The target is a glutathione S-transferase from Hyphomicrobiales.

Target sequence: MFKLLGRTTSINVRKVLWALDELNMAYEREDWGLPIRDPKTPEFKALNPNAQVPVLIEGKFVLWESNAILIYLAGREGRLLPGQLQQRALALQWLGWQAAELNPPWGYAVNALIRKTPGYDDAAKIAESMAKWGAKMEILEAHLARGEALWRGTSLPLPIFR

Starting minibinder: GPSPLQRFANIMFNVLEVAANGSQSETDLAIEQALSDLLALLDELREADDDDDDDDDGISPFVLMAILYDNFEQFFGDDDDDDN

Here is the predicted structure of the unmutated complex.
């Protein structure tokens, strides 16, 4: 029996809930996260030192990082991820690439435009940030176009931001 | 029509455009609409996966959904969401 700690309004909690449902896994869920229940308490930090949702609990086993949870659930059930070592490594490569290569370039634009962080007001850096993110998305799109037809589409929307 | 990634990119850039030109309340509404649009896109990807045939050596729908969820969270997630 799994227990998932996290409010359903969290995007990464929803990602794990999606996996649990696809795998037909039984679970209980506790609402954690603002405004429902503050994860910055010693009780919650004992489970996840970053005070973030989701957290998966299976008996004495406690796991945080939503993608680590996805990998664990898929591997435990032998579904949704390839079973072969090299094929699984390629899937993990893309998950790691997303965190290391896709997300960071976008940071300046998100700080400037969405979060309105003080000091993030350089128009050239905003444009560079968006262009770099777009270039990473083109890498992913080109890979998918070589693999499956359902991912093919019209050419790139990203240049229209110039 | 546009590829699933092009649709995702359009969802994300539409929010940025509203944020650059509109009020905070307009931005908040755009974020909620973008989340709704993302969830619909992911449901389409899930239903289009005919199963069993070939999850290819590339990116499966499962991996792609994780990538898109993470990228959306990077943009619009709250402080108590984990970051990937």
């Amino acid at each position: 029996m799994f227990k998932l700690l996290g409010r359903t309004t969290s995007i990464n909690v929803r990602k794990v809930l999606w996996a649990l449902d696809e795998l037909n896994m039984a679970y209980e869920r506790e609402d954690w996260g603002l405004p429902i229940r503050d994860p910055k308490t010693p009780e919650f930090k004992a489970l996840n030192p970053n005070a973030q949702v989701p957290v998966l609990i299976e008996g004495k086993f406690v796991l945080w990082e939503s993608n680590a949870i996805l990998i664990y659930l898929a591997g435990r059930e032998g579904r949704l991820l390839p079973g072969q070592l090299q094929q699984r490594a390629l899937a993990l490569q893309w998950l790691g690439w997303q965190a290391a290569e896709l997300n960071p370039p976008w940071g300046y634009a998100v700080n400037a435009l969405i979060r309105k962080t003080p000091g993030y007001d350089d128009a050239a850096k905003i444009a560079e940030s968006m262009a770099k993110w777009g270039a990473k998305m083109e890498i992913l799109e080109a890979h998918l176009a070589r693999g499956e037809a359902l991912w093919r589409g019209t050419s790139l929307p990203l240049p229209i931001f110039r | 029509g546009p590829s699933p990634l092009q649709r995702f990119a359009n969802i994300m850039f539409n929010v940025l455009e509203v944020a650059a030109n509109g009020s905070q309340s307009e931005t908040d509404l755009a974020i909620e609409q973008a989340l709704s649009d993302l969830l619909a896109l992911l449901d389409e990807l899930r239903e289009a996966d005919d199963d069993d045939d070939d999850d290819d050596d590339g990116i499966s729908p499962f991996v792609l959904m994780a990538i898109l969820y993470d990228n959306f969270e990077q943009f619009f997630g709250d402080d108590d969401d984990d970051d990937n």

Every structure and binding outcome here is predicted, and none has been measured.

## Trial 1: M65A/F75L/G77P

The starting binder is the first template, meaning the best design so far. Its M65, in helix 3, touches target W18. F75 rests on target W106 and V110, and the backbones of F75 and loop residue G77 hydrogen-bond to target R115.

Predicted binding is unchanged, so the template stays. A65 still reaches W18, L75 only grazes its neighbours, and P77 leans on R115. Neither backbone hydrogen bond appears essential.

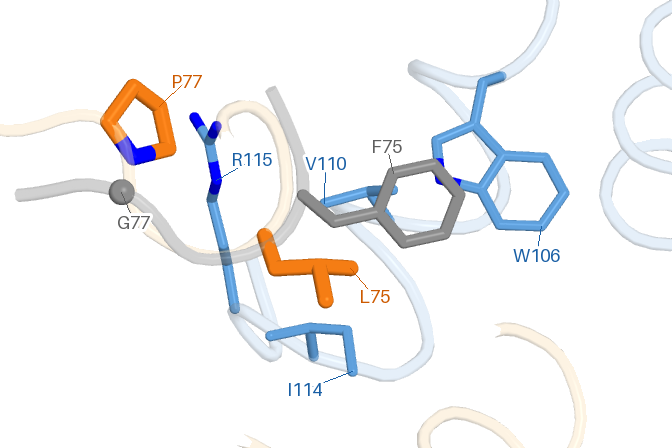
F75L/G77P near target W106, V110, I114 and R115, with old side chains gray, new ones orange and target residues blue. Dashes in these pictures mark polar contacts in a single prediction; only those that persist from model to model count as bonds in the text.

## Trial 2: A19I/Y69F/D83S

Binder A19, in helix 1, makes a backbone hydrogen bond to target K116. Y69 lies against target I11 and K15, while loop residue D83 hardly engages the target.

The set is predicted to be harmless, but is not kept. I19 contacts target I114 instead, and S83 remains peripheral. F69 retains the tyrosine's partners, suggesting that the ring matters more than the hydroxyl.

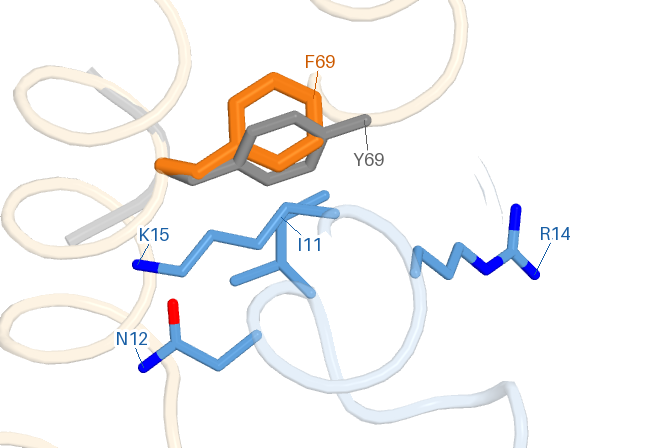
Y69F with target I11, N12, R14 and K15.

## Trial 3: R46K

Binder R46, in helix 2, touches target W18 and forms a salt bridge with target E22.

Predicted binding holds steady, and the template keeps arginine. Lysine loses W18 but preserves the salt bridge, so either positive side chain seems adequate.

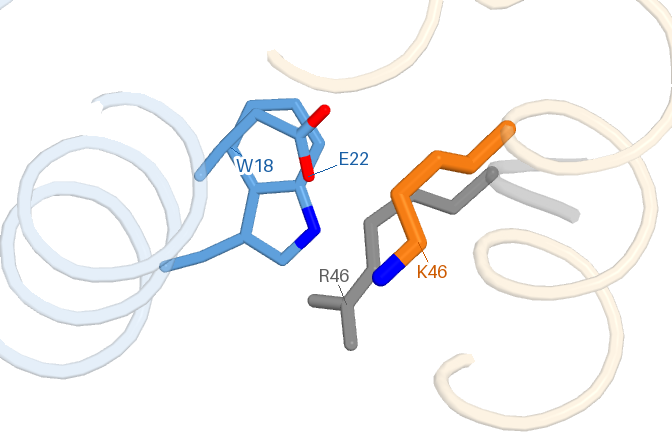
R46K beside target W18 and E22.

## Trial 4: S3R/L5R/L39I

Binder S3 hydrogen-bonds to target E141. L5, in helix 1, nestles among target M137, L140, E141 and L144, and L39 brushes target R14.

Predicted binding is about the same, and the template stands. All three replacements make only glancing contact. The contacts do not explain why losing L5's hydrophobic packing costs so little.

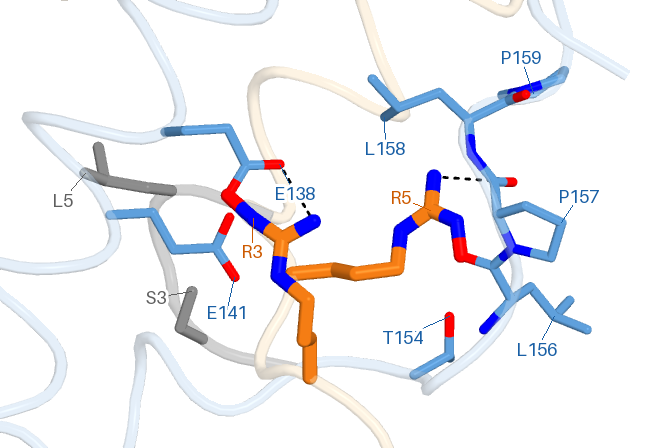
S3R/L5R near target E141, T154 and L158, with the old binder laid onto the new pose.

## Trial 5: G1L

The binder's N-terminal G1 forms a backbone-to-backbone hydrogen bond with target T154.

The mutation is predicted to be neutral and is left out. L1 makes the same bond, which needs no particular side chain.

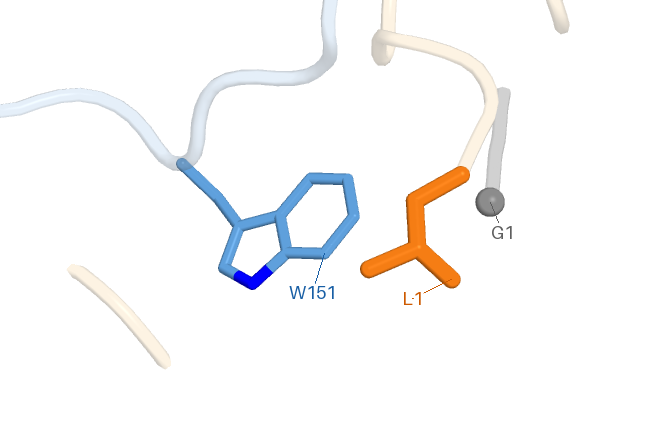
G1L with target W151.

## Trial 6: D70E

Binder D70, in helix 3, forms a salt bridge with target K15, hydrogen-bonds to target N67 and touches target Q98.

Predicted binding does not move, so D70 stays. The longer glutamate keeps K15 and Q98 and switches its hydrogen bond to target N12. This polar site apparently accommodates either acid.

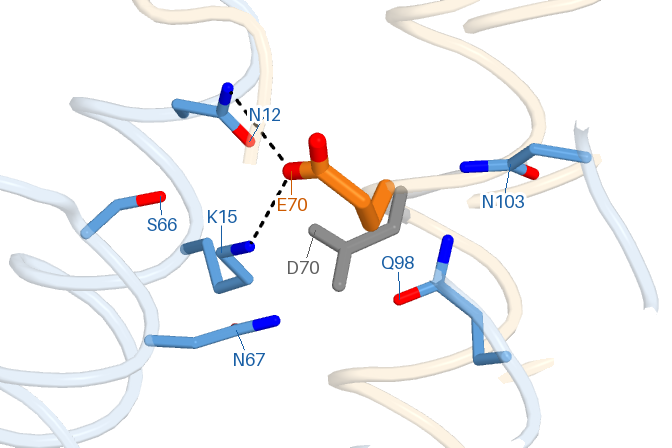
D70E among target N12, K15, N67 and Q98.

## Trial 7: P4F

Binder P4, at the start of helix 1, sits against target W151.

Predicted binding is stronger, and this becomes the template. F4 contacts W151 and adds a backbone-to-backbone hydrogen bond with it, while binder Q6 picks up target L156 and L158. Phenylalanine offers a broad aromatic face and the backbone NH that proline lacks, and either could explain the gain.

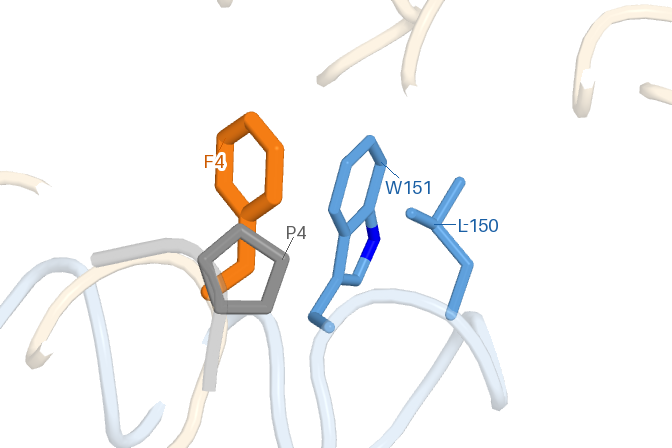
P4F next to target L150 and W151.

## Trial 8: F13Y

Binder F13, in helix 1, occupies a hydrophobic patch formed by target W106, M130, W133 and I160.

The mutation is predicted to be helpful and joins F4 in the template. Y13 keeps these partners except I160, and elsewhere binder F75 and F76 gain target I114 and I11, respectively. The hydroxyl shows no hydrogen bond in this model, so the local contacts leave the improvement unexplained.

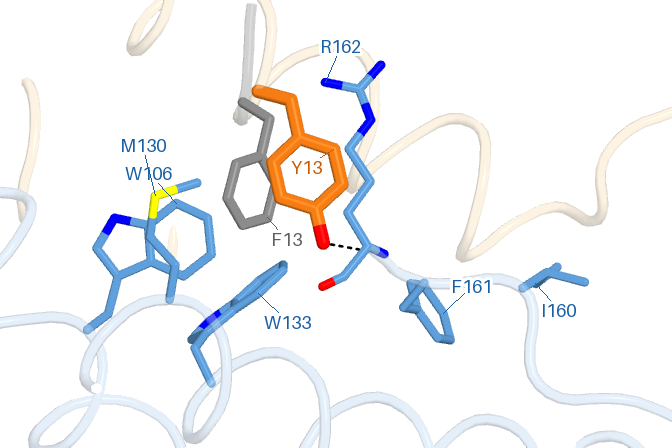
F13Y with target W106, M130, W133 and I160.

## Trial 9: A19S/F75L/D79W

In the template, A19 touches target L113 and bonds through its backbone to target K116. F75 covers target W106, V110 and I114, and loop residue D79 skims target Q52.

Predicted binding is weaker, and the mutations are dropped. S19 keeps the K116 bond but moves from L113 to I114, L75 holds only I114, and W79 finds no lasting partner. Reduced hydrophobic contact may contribute, but F75L was tolerated in trial 1, so it cannot simply take the blame.

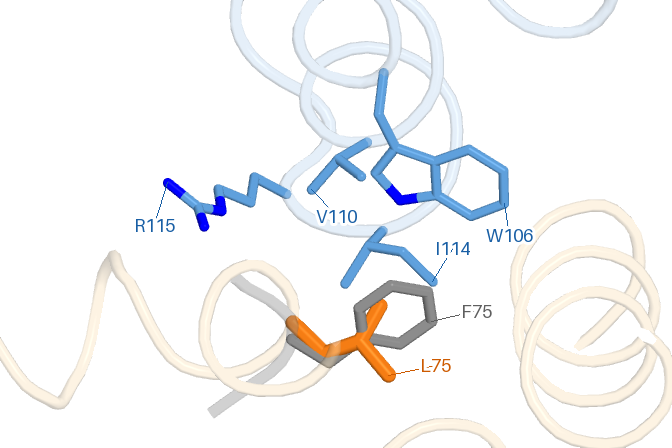
F75L facing target W106, V110, I114 and R115.

## Trial 10: L35E

Binder L35, in helix 2, makes a hydrophobic contact with target I11.

This mutation is predicted to be harmful, so leucine stays. E35 gains a salt bridge with target R14 but gives up I11, and binder Y69 loses its contact with R14. The ion pair probably does not repay the lost packing and the cost of pulling water off a carboxylate.

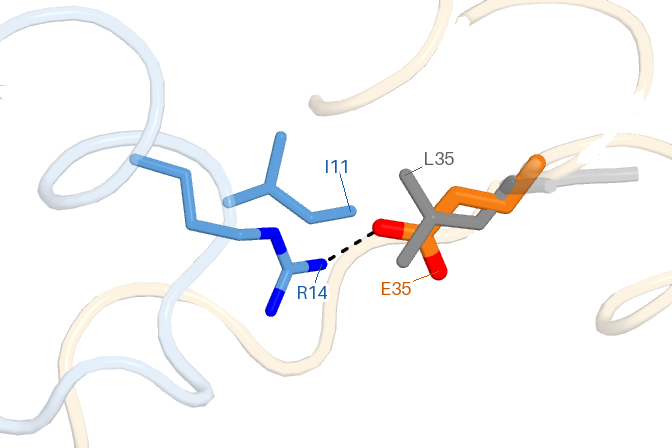
L35E with target I11 and R14.

## Trial 11: Q24R/R46Y/D70V

Binder Q24, in helix 2, has no consistent target contact. R46 touches target W18 and pairs with target D21 and E22, while D70 engages target K15, N67 and Q98.

Predicted binding is much weaker, and the template is retained. R24 just reaches target I114, Y46 touches E22, and V70 rests against target Q98 and N103. The salt bridges at both 46 and 70 disappear, and binder F62 loses target L80 and L81. Lost charge pairing and a β-branched valine within helix 3 are plausible causes, though no mutation is isolated.

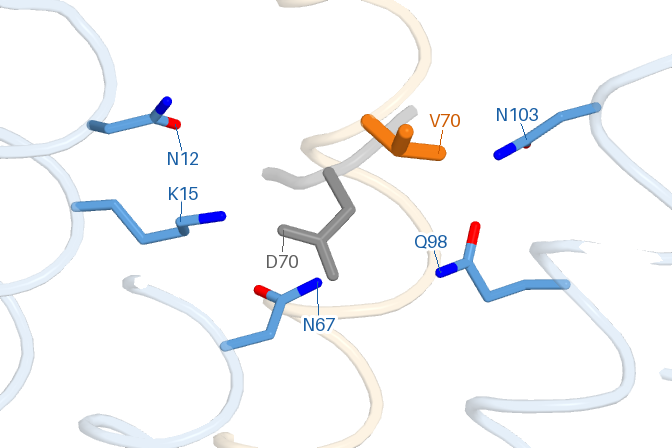
D70V among target K15, N67, Q98 and N103.

## Trial 12: Y13M

The template's Y13 lies against target W106, M130 and W133.

Methionine is predicted to be harmless, though with no gain the template keeps Y13. M13 retains W106 and M130 and trades W133 for target F161. A flexible hydrophobic chain seems to suffice, which argues against a need for either the ring or the hydroxyl.

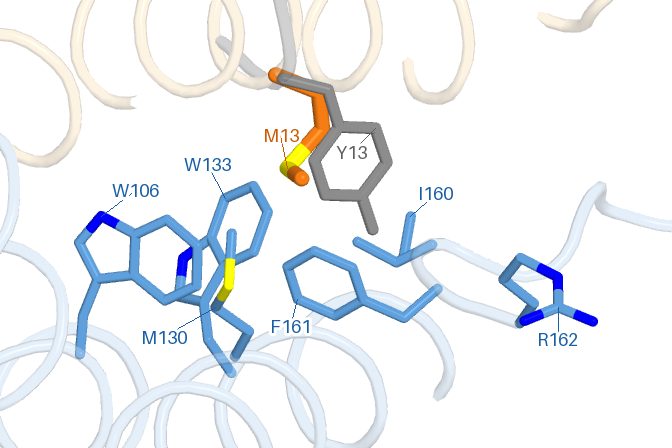
Y13M with target W106, M130, W133 and F161.

## Trial 13: A9L/D56M/A66Y

Binder A9, in helix 1, touches target W133, and loop residue D56 has no stable partner. A66, in helix 3, sits just within reach of target K15, N67, L70 and L95.

The combination is predicted to be very harmful and is discarded. Each replacement gains contacts: L9 with target M137, M56 with target H143 and L144, and Y66 through hydrogen bonds to K15 and N67. However, the binder shifts on the target, and its L5, F8 and Y13 lose contacts. Extra bulk at one or both alanine sites may force it out of position.

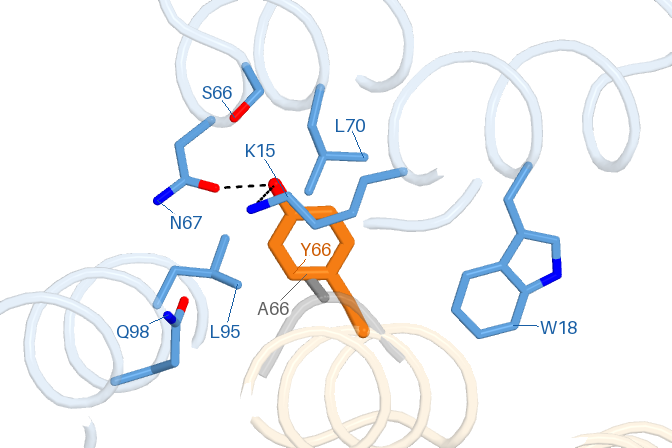
A66Y surrounded by target K15, N67, L70 and L95.

## Trial 14: N10G/L16K/D78E

In helix 1, binder N10 makes no regular target contact, whereas L16 fits against target W106, L113 and I114. Loop residue D78 forms a salt bridge with target R7.

Predicted binding is far weaker, so none of these is carried forward. K16 only grazes the hydrophobic patch, G10 and E78 have no steady partners, and binder F8 and A9 lose target W133. A charge in that patch is a likely culprit, but glycine could also loosen the helix, and the R7 salt bridge is gone.

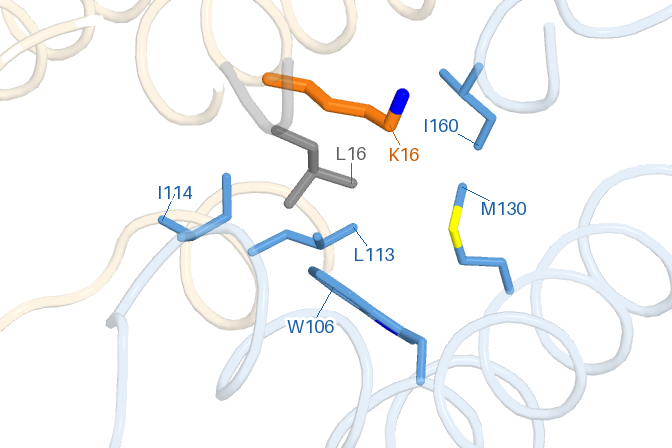
L16K facing target W106, L113 and I114.

## Trial 15: V63E

Binder V63, in helix 3, contacts target A91 and L95.

With glutamate, predicted binding is weaker, and valine stays. E63 keeps A91 and exchanges L95 for target L81. These nonpolar neighbours offer a carboxylate no partner, which probably explains the penalty.

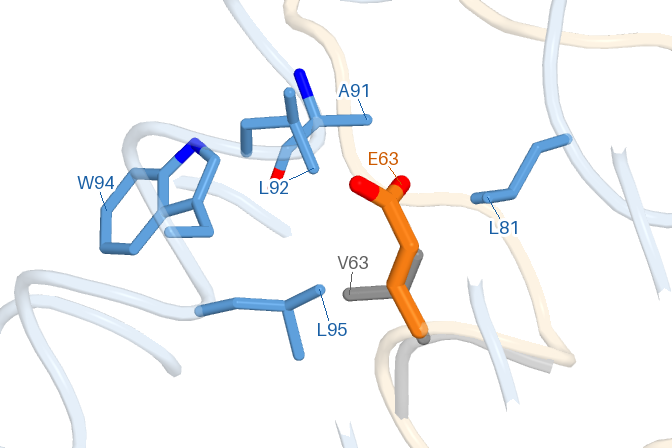
V63E near target L81, A91 and L95.

## Trial 16: D56S/D70G/Q74P

Binder D56 has no lasting contact, and D70 engages target K15, N67 and Q98. Q74, in helix 3, touches and hydrogen-bonds to target N103, and its backbone bonds to target R115.

Predicted binding is stronger, and all three mutations enter the template. S56 touches target Q87, the G70 backbone hydrogen-bonds to Q98 and N103, and P74 keeps the R115 bond. Glycine may let the backbone approach these polar groups, and proline may restrain the chain, but their contributions cannot be separated. In this combination, the K15 salt bridge appears dispensable.

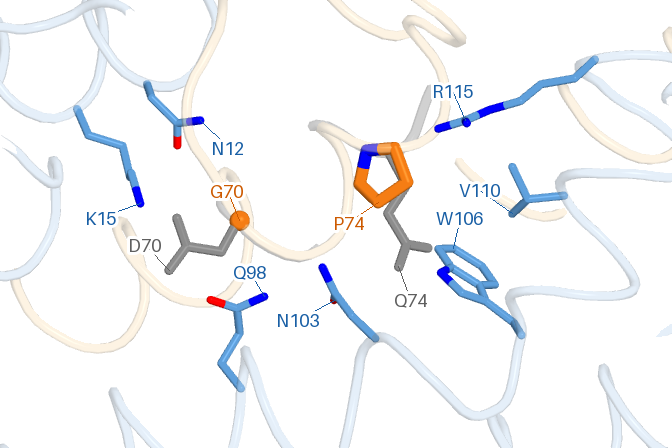
D70G/Q74P with target K15, Q98, N103 and R115.

## What this target wants

The best design carries P4F/F13Y/D56S/D70G/Q74P. Its predicted binding is much stronger than the starting binder's, and the interface is modelled with confidence.

Final sequence: GPSFLQRFANIMYNVLEVAANGSQSETDLAIEQALSDLLALLDELREADDDDDDDSDGISPFVLMAILYGNFEPFFGDDDDDDN

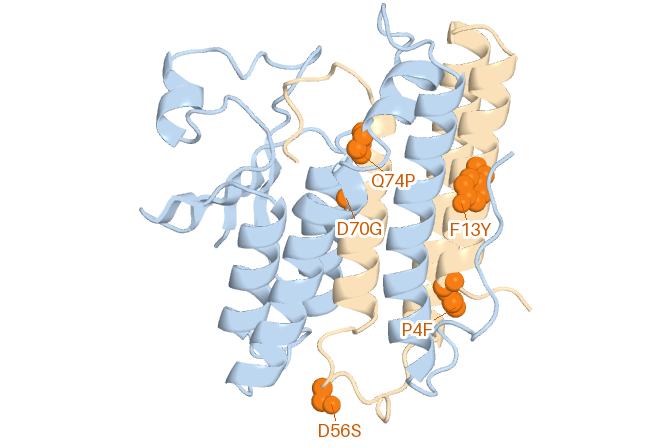
The final complex, with the target pale blue, the binder pale orange and side chains that differ from the start as orange spheres.

The predictions favor a largely hydrophobic interface carried by binder helices 1 and 3. In helix 1, they favor phenylalanine at 4 against target W151, tyrosine or methionine at 13 by target M130, and leucine at 16 against target W106, L113 and I114. In helix 3, position 63 suits a nonpolar residue by target L95, and 69 accepts either aromatic tried. Binder I59, F62, L64 and I67 also make hydrophobic contacts, and N71 hydrogen-bonds to target N103 and W133, though these were never varied.

Among the other polar contacts, the predictions favor a positive residue at binder 46, opposite target D21 and E22. G70 and P74 are supported only as a set with S56.

They disfavor glutamate at binder 35 and 63, even where it gains a salt bridge. Lysine at 16, tyrosine at 46, valine at 70 and bulky residues at 9 and 66 also deserve caution, although each was tested only alongside other mutations.